# A nanobody against a peptidase A2 domain

The target is a peptidase A2 domain-containing protein from Methanomicrobia, possibly a single domain of it: MGRVFREVKIRSNIGEDEVRALFDTGASRTFIRNDIAKKIGSLVELRRPRIATLGDGENKIKIKEGIFLEISLDDYVISTDADVSDKLAHELIIGASTMQEWGIVVDAESEKVVIKERKTSFELV

The starting binder is a 115-residue nanobody (VHH): QVQLVESGGALVQPGGSLRLSCAASGFTLGKRRSRWYRQAPGKEREWVAGMRASDGKTSYEDSVKGRFTISRDDARNTVYLQMNSLKPEDTAVYYCNVFADDEYWGQGTQVTVSS

Co-folded model of the target and the binder:
């Protein structure tokens, strides 16, 4: 079973980076590793910390901070809030809510990511 | 079989210089993304310097710009960090980080800057 990874450029208010993103339909939210987040942007402390379960289903982490991301995928720029954690095995995990919002479809067998034509309708308002 | 091994960490006086090496085995560095991170006692690991995969462009954390230089020697399959004008706040364990088929980390090398 193949994992779906893409090299992507990400940006926030301070800077940008090139990272390897995991597209994970099993994760509802998007997550970014703390060392990457601090490089590119200002972290925002959450008033009510969230509990997230890591991909193995056994470890829970407390999410205290978030960051706004712009992510370049092919010819498109998508945006999302991301939960920040120092407990991630991956630099960036793009979750199902972000993928649904932007019309991102993943194919694990071909290891490809495709963006549908309707991804920008809400961004234009 | 894939391994990254850092070396070159030492105790030096402020103002001194060190060259860290990160030797890769089990894969070829090529144009892969390479980075140096560091972690001081009681602090979170922080990015220090990087070499971008797409074009090899180098970048640096603000506090080390002009003092540190990342480079690569393809013949020796090794990434370097040249550290000049070292300061006590540079004291940390330095880690090599490379992306190949997965993300790989070295075990780290200790740099101590103390008078």
């Amino acid at each position: 079973m193949g994992r779906v990874f893409r090299e992507v450029k990400i940006r926030s208010n301070i800077g940008e980076d090139e990272v390897r993103a995991l597209f994970d339909t099993g994760a509802s939210r998007t997550f970014i590793r703390n060392d990457i987040a601090k490089k590119i942007g200002s972290l925002v402390e959450l008033r009510r910390p969230r509990i997230a379960t890591l991909g193995d289903g056994e470890n829970k982490i407390k999410i205290k901070e978030g960051i706004f991301l712009e992510i370049s995928l092919d010819d498109y720029v998508i945006s999302t809030d991301a939960d920040v954690s120092d407990k991630l095995a991956h630099e960036l995990i793009i979750g199902a809510s972000t993928m649904q919002e932007w019309g991102i479809v993943v194919d694990a067998e071909s290891e490809k990511v495709v963006i549908k034509e309707r991804k920008t309708s809400f961004e234009l308002v | 079989q894939v391994q990254l091994v850092e070396s070159g960490g030492a105790l030096v006086q402020p103002g001194g210089s060190l060259r860290l090496s990160c030797a890769a085995s089990g894969f070829t560095l090529g144009k892969r993304r390479s980075r140096w991170y560091r972690q001081a006692p009681g602090k979170e690991r922080e990015w220090v310097a990087g070499m971008r995969a797409s074009d090899g462009k180098t970048s640096y954390e603000d506090s080390v710009k002009g003092r540190f230089t990342i480079s690569r020697d393809d013949a020796r399959n090794t990434v370097y960090l040249q550290m000049n004008s070292l300061k006590p706040e540079d004291t940390a364990v330095y880690y090599c980080n490379v992306f190949a088929d997965d993300e790989y980390w070295g075990q780290g090398t200790q740099v101590t800057v103390s008078s």

The site is rich in charged residues. It spans the target's strand residues Asp17 to Arg20 and Arg33, a helix bearing Asp35, Lys38 and Lys39, and loop residues Asp86, Ala89 and Glu91. The binder's complementarity-determining regions (CDRs) mainly meet the strands and Glu91, while its framework lies against the helix. Numbering is sequential along each chain, without an antibody scheme, and both chains have an Arg33.

All structures and outcomes here are computed, and none comes from an experiment. Each variant is built on and compared with the baseline, the best design so far.

## 1. p.Glu103Tyr

Binder Glu103, in CDR3, forms a salt bridge with target Arg33 and lies near the like-charged target Glu91. With tyrosine in its place, the variant underperforms the starting design in silico. No reliable pose emerges, so the new contacts are unknown, but a neutral ring cannot keep the salt bridge, and that loss is a likely cause.

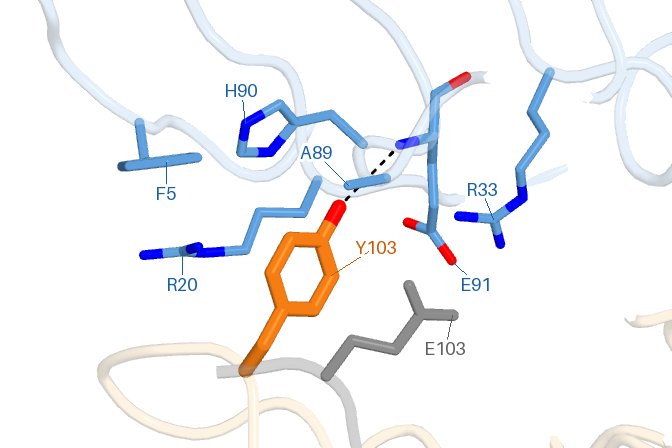
The p.Glu103Tyr edit, with the old side chain in gray, the new one in orange, and target residues including Arg20, Arg33 and Glu91 in blue. Throughout, dashed lines are the polar contacts of just the one model drawn; the description keeps to bonds found in a majority of the models.

## 2. p.Asp101Met

Asp101 of CDR3 hydrogen-bonds through its backbone to target Arg20. The methionine variant underperforms in silico, and its placement is uncertain. Methionine has the same backbone groups, so the bond alone does not explain this. Aspartate may help shape the loop or complement the arginine's charge.

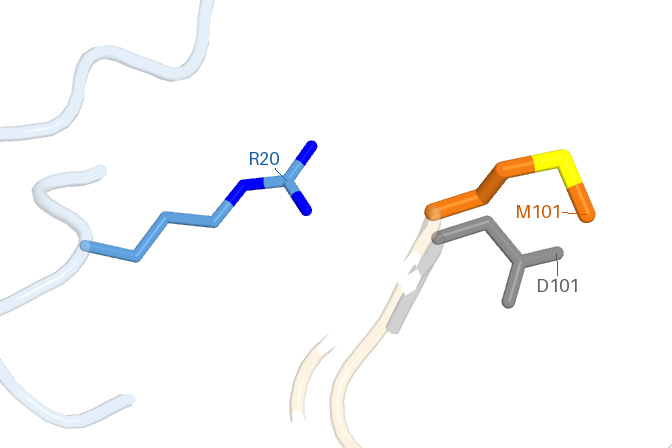
The p.Asp101Met edit beside target Arg20.

## 3. p.Ser54Asn + p.Asp102Tyr

Ser54 in CDR2 hydrogen-bonds to target Glu18, while Asp102 in CDR3 only grazes target Arg20. Together, the edits underperform the baseline in silico and leave no dependable model of the complex. Asparagine may fit the serine's bonding geometry poorly, or losing the CDR3 acid may matter; the pair does not separate these effects.

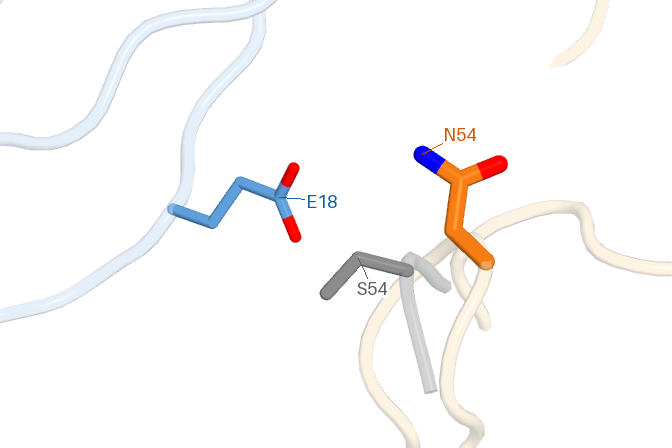
The p.Ser54Asn edit beside target Glu18.

## 4. p.Asp102Gln

Here binder Asp102, with its marginal contact to target Arg20, changes alone. In silico, glutamine underperforms aspartate, and the pose is unresolved. So faint a contact explains little, although both replacements tried here remove a negative charge that may suit the nearby arginine.

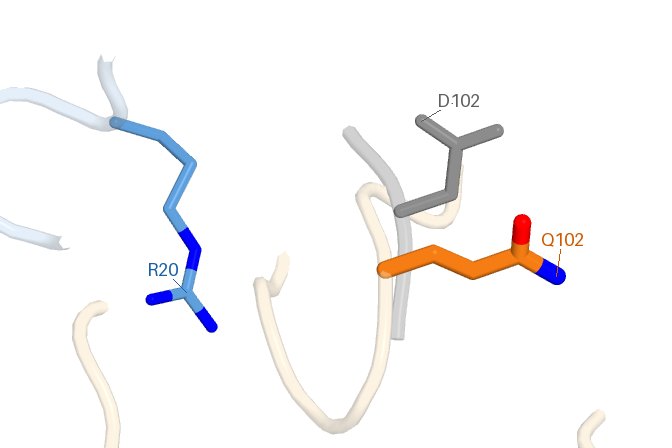
The p.Asp102Gln edit with target Arg20.

## 5. p.Arg33Asp + p.Arg35His

In CDR1, binder Arg33 forms a salt bridge with target Glu91. Binder Arg35 pairs with target Asp17 and Glu91, hydrogen-bonds to the backbone of Glu18, and sits near Lys39. The double variant underperforms in silico and cannot be placed with confidence. An acid and a shorter, mostly neutral histidine probably match this acidic patch poorly, though neither edit can be blamed individually.

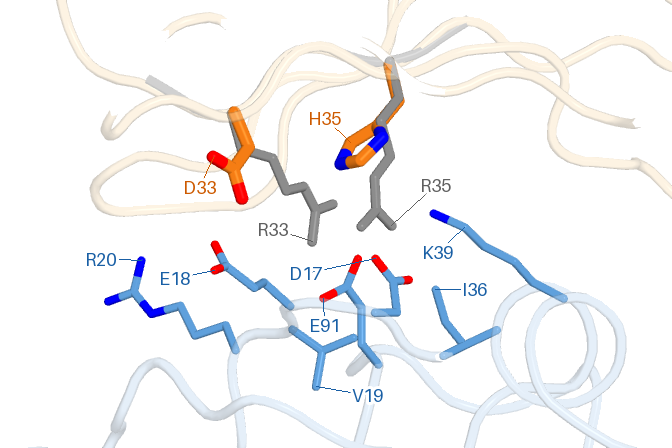
The p.Arg33Asp + p.Arg35His variant laid onto the earlier design's pose, with target residues including Asp17, Glu18, Lys39 and Glu91.

## 6. p.Ala100Glu

The backbone of Ala100, in CDR3, hydrogen-bonds to target Arg20. Glutamate at this position underperforms in silico, with no trustworthy pose. Although an acid could in principle pair with the arginine, the larger side chain may disturb the loop that presents the backbone.

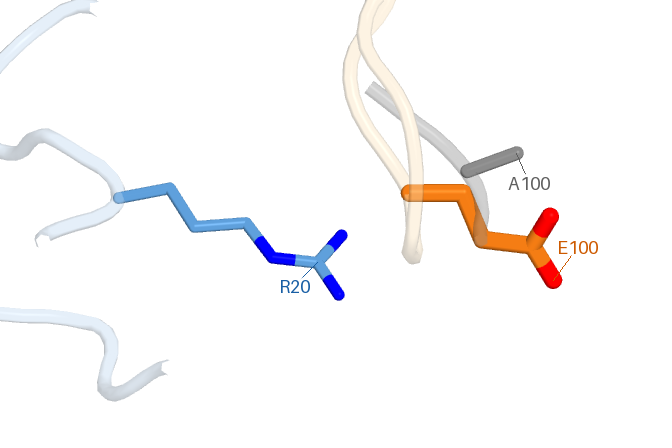
The p.Ala100Glu variant laid onto the earlier design's pose, beside target Arg20.

## 7. p.Ala100Thr

The same binder alanine, backbone-bonded to target Arg20, now becomes threonine. This variant underperforms the baseline in silico, and its contacts cannot be assigned. Since a neutral, branched residue and a long acidic one both fall short, a preference for a small side chain is a reasonable inference.

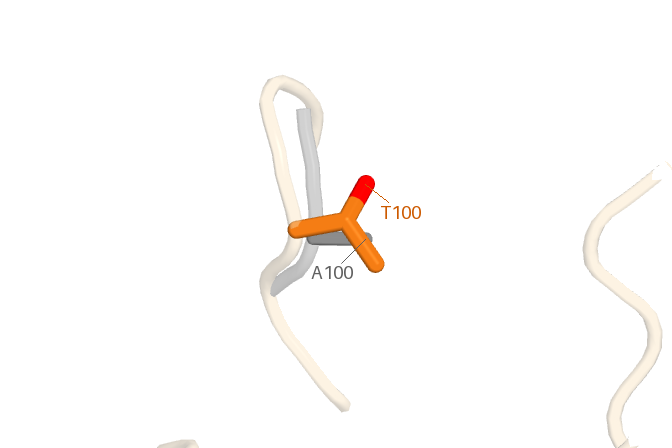
The p.Ala100Thr edit, with no target residue near enough to be drawn.

## 8. p.Arg52Gly

Arg52 in CDR2 rests against target Glu18 and forms a salt bridge with it. Removing the side chain gives a variant that outperforms the starting design in silico and becomes the baseline.

Gly52 hardly reaches Glu18, but other contacts shift. Binder Arg33 gains a salt bridge with target Glu7 and packs against Glu18 and Val19, while binder Arg45 is no longer close to the like-charged target Arg33. Removing a bulky residue may let its neighbours settle more favorably, outweighing the lost ion pair.

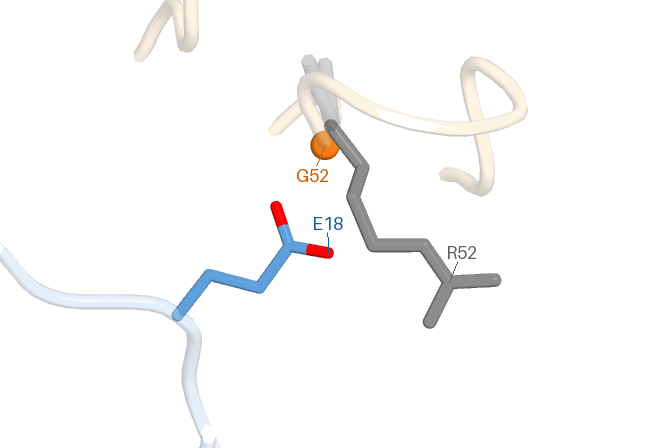
The p.Arg52Gly edit beside target Glu18.

## 9. p.Ser59Asp

Ser59 of CDR2 makes only glancing contact with target Lys39. The aspartate variant is about level with the baseline in silico and is not kept. Asp59 remains at the fringe and forms no salt bridge with the lysine, while binder Arg33 comes near the like-charged target Arg20. The added charge seems too peripheral to help.

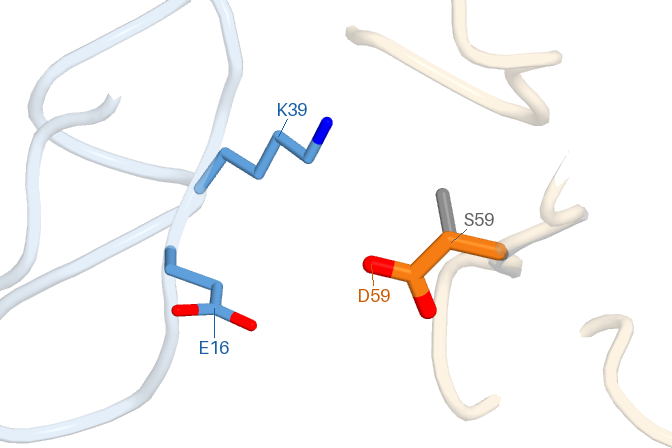
The p.Ser59Asp edit with target Glu16 and Lys39.

## 10. p.Phe99Met

Phe99 in CDR3 lies against target Arg20 and Glu91. Methionine outperforms it in silico, and the edit joins p.Arg52Gly in the baseline.

Met99 keeps the same partners. Binder Arg45 forms a salt bridge with target Asp35 and approaches target Arg33, as in the starting design, while binder Arg33 gives up its contacts with target Glu7, Glu18 and Val19. A flexible thioether may fit against long charged side chains better than a rigid ring does.

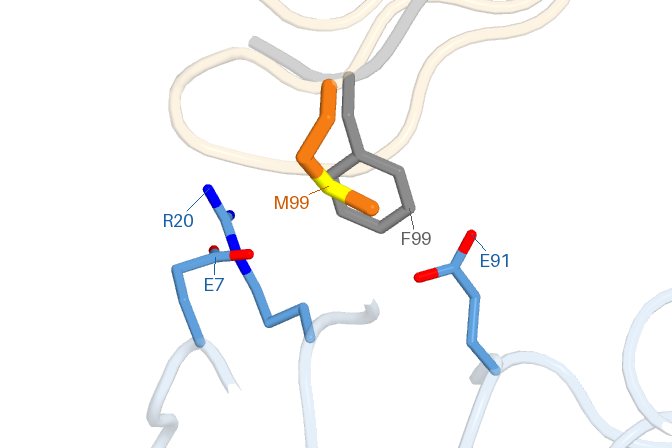
The p.Phe99Met edit among target Glu7, Arg20 and Glu91.

## 11. p.Glu103Ser

In this baseline, binder Glu103 keeps its salt bridge to target Arg33 and packs against target Glu91 despite their like charges. The serine variant underperforms in silico by a wide margin, with no settled pose. A small polar residue thus fails to replace glutamate, as the bulky tyrosine did, which suggests that the acid's charge and reach matter.

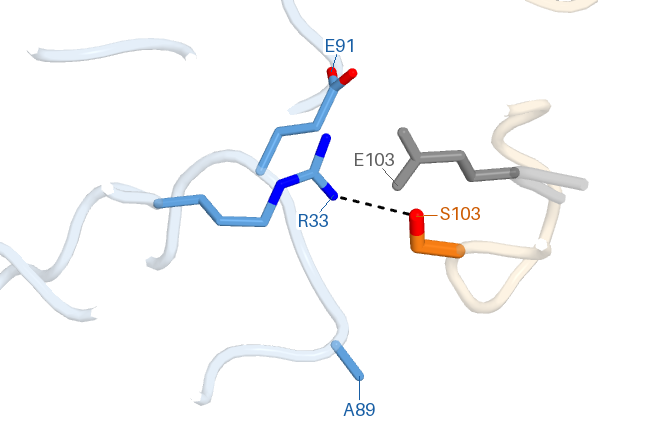
The p.Glu103Ser edit with target Arg33, Ala89 and Glu91.

## 12. p.Arg35Asn

Binder Arg35 links target Asp17 and Glu91 through salt bridges and hydrogen-bonds to the Glu18 backbone. With asparagine there, the design severely underperforms in silico, and its position on the target is uncertain. A short, neutral amide probably cannot span these acids. This single edit shows that Arg35 matters to the prediction even when binder Arg33 is intact.

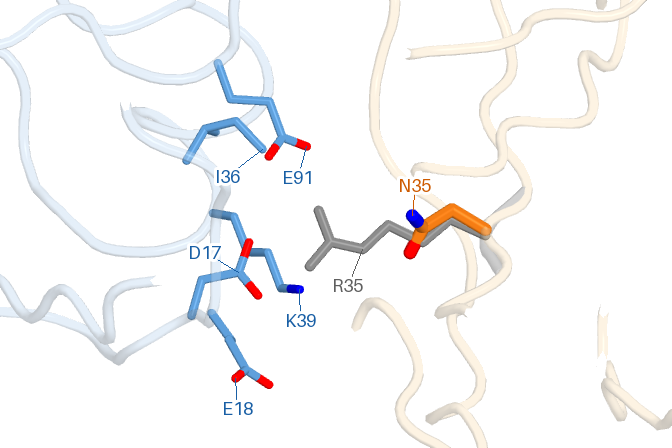
The p.Arg35Asn variant laid onto the earlier design's pose, with target residues including Asp17, Glu18 and Glu91.

## 13. p.Ala100Asp + p.Glu103Ile

Both edits fall in CDR3, where the Ala100 backbone bonds to target Arg20 and Glu103 pairs with target Arg33. In silico, the combination greatly underperforms the baseline. No credible pose is available to inspect. Isoleucine cannot form the salt bridge and aspartate enlarges position 100, so either or both could be responsible.

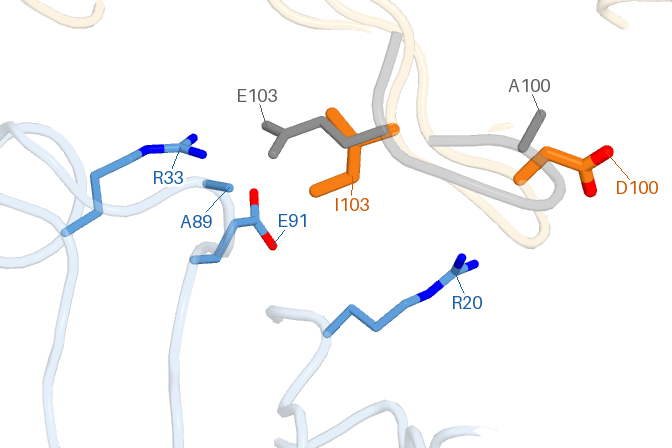
The p.Ala100Asp + p.Glu103Ile variant laid onto the earlier design's pose, with target Arg20, Arg33, Ala89 and Glu91.

## 14. p.Ser34Thr + p.Gly52Glu

Neither Ser34 in CDR1 nor Gly52 in CDR2 has a consistent target contact in the baseline. The variant outperforms that design in silico, and both edits are carried forward.

Thr34 likewise makes no lasting contact, and Glu52 lies near target Asp17 and Glu18, where repulsion would be expected. The contacts do not explain the gain. Threonine favors strand conformations and might steady the flanking binder Arg33 and Arg35, but neither edit is tested alone.

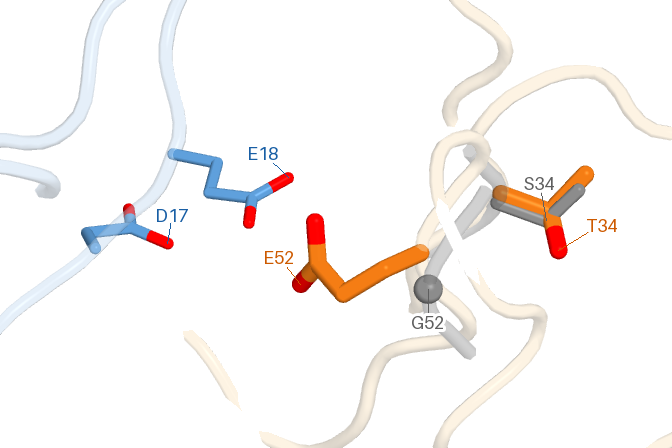
The p.Ser34Thr + p.Gly52Glu edits with target Asp17 and Glu18.

## 15. p.Glu52Asp + p.Glu103His

Binder Glu52 sits near target Asp17 and Glu18, and binder Glu103 bridges to target Arg33. Changing both yields a variant that underperforms sharply in silico and has no well-defined pose. Position 52 keeps its charge whereas position 103 loses it, so histidine is the likelier cause, although the shorter acid may contribute.

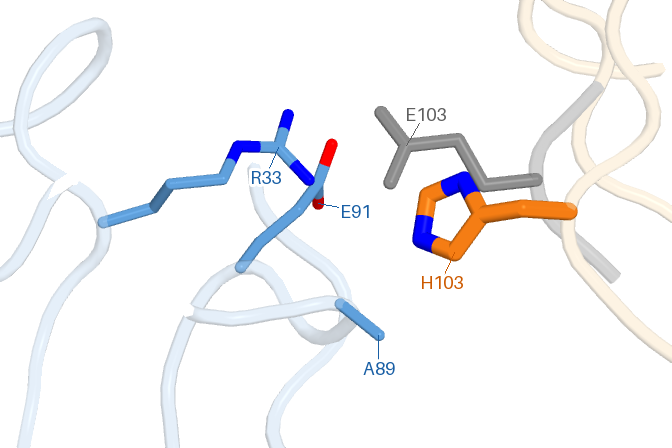
The p.Glu103His edit with target Arg33, Ala89 and Glu91.

## 16. p.Ser54Asp + p.Glu103Lys

Binder Ser54 hydrogen-bonds to target Glu18, while binder Glu103 lies between its partner, target Arg33, and target Glu91. The variant heavily underperforms the baseline in silico, leaving its contacts undetermined. Either edit could turn an attraction into a repulsion, with aspartate facing Glu18 and lysine facing Arg33. Any attraction between lysine and Glu91 appears insufficient to compensate.

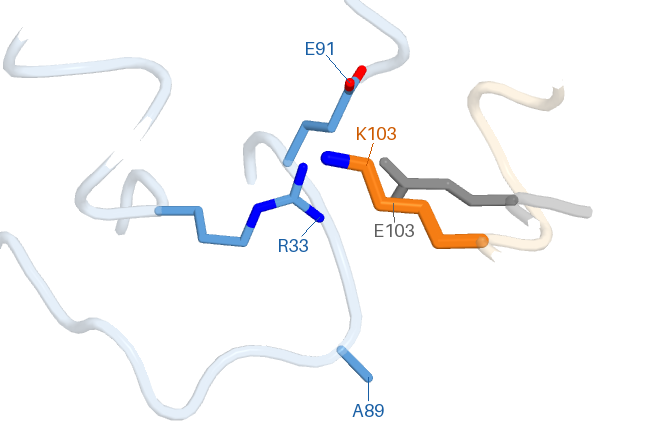
The p.Glu103Lys edit, with the variant laid onto the earlier design's pose beside target Arg33, Ala89 and Glu91.

## The resulting design

The best design is variant 14, which differs from the start by p.Ser34Thr + p.Arg52Glu + p.Phe99Met. It far outperforms the starting design in silico, and its interface is predicted with confidence.

Its sequence is: QVQLVESGGALVQPGGSLRLSCAASGFTLGKRRTRWYRQAPGKEREWVAGMEASDGKTSYEDSVKGRFTISRDDARNTVYLQMNSLKPEDTAVYYCNVMADDEYWGQGTQVTVSS

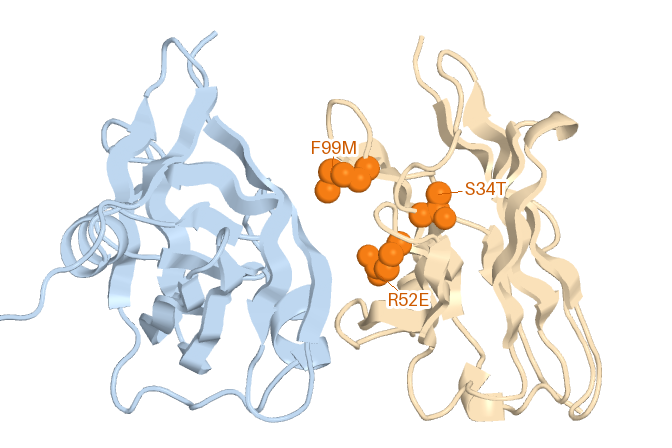
The whole final complex, with the target in pale blue, the binder in pale orange, and side chains that differ from the start as orange spheres.

## What this target wants from a binder

The predictions favor long, charged side chains matched to particular partners. The clearest are binder Arg35, spanning target Asp17 and Glu91, and binder Glu103, facing target Arg33. Binder Arg33 also pairs with Glu91, and binder Ser54 bonds to Glu18, though neither is edited alone.

Around target Arg20, the predictions favor flexible packing by binder Met99, a small Ala100, and retention of Asp101 and Asp102, with positions 100 and 101 bonding through their backbones. On the target helix, framework Tyr37 and Arg45 meet Asp35, framework Glu44 pairs with Lys38, and framework Trp47 rests on Lys39. These contacts are modelled, but no edit tests them.

Binder position 52 does not need its original salt bridge, and an acid at 59 brings no evident benefit. The changes to avoid are those that remove the charge at 35 or 103, enlarge residue 100, or replace the CDR3 aspartates with larger neutral residues.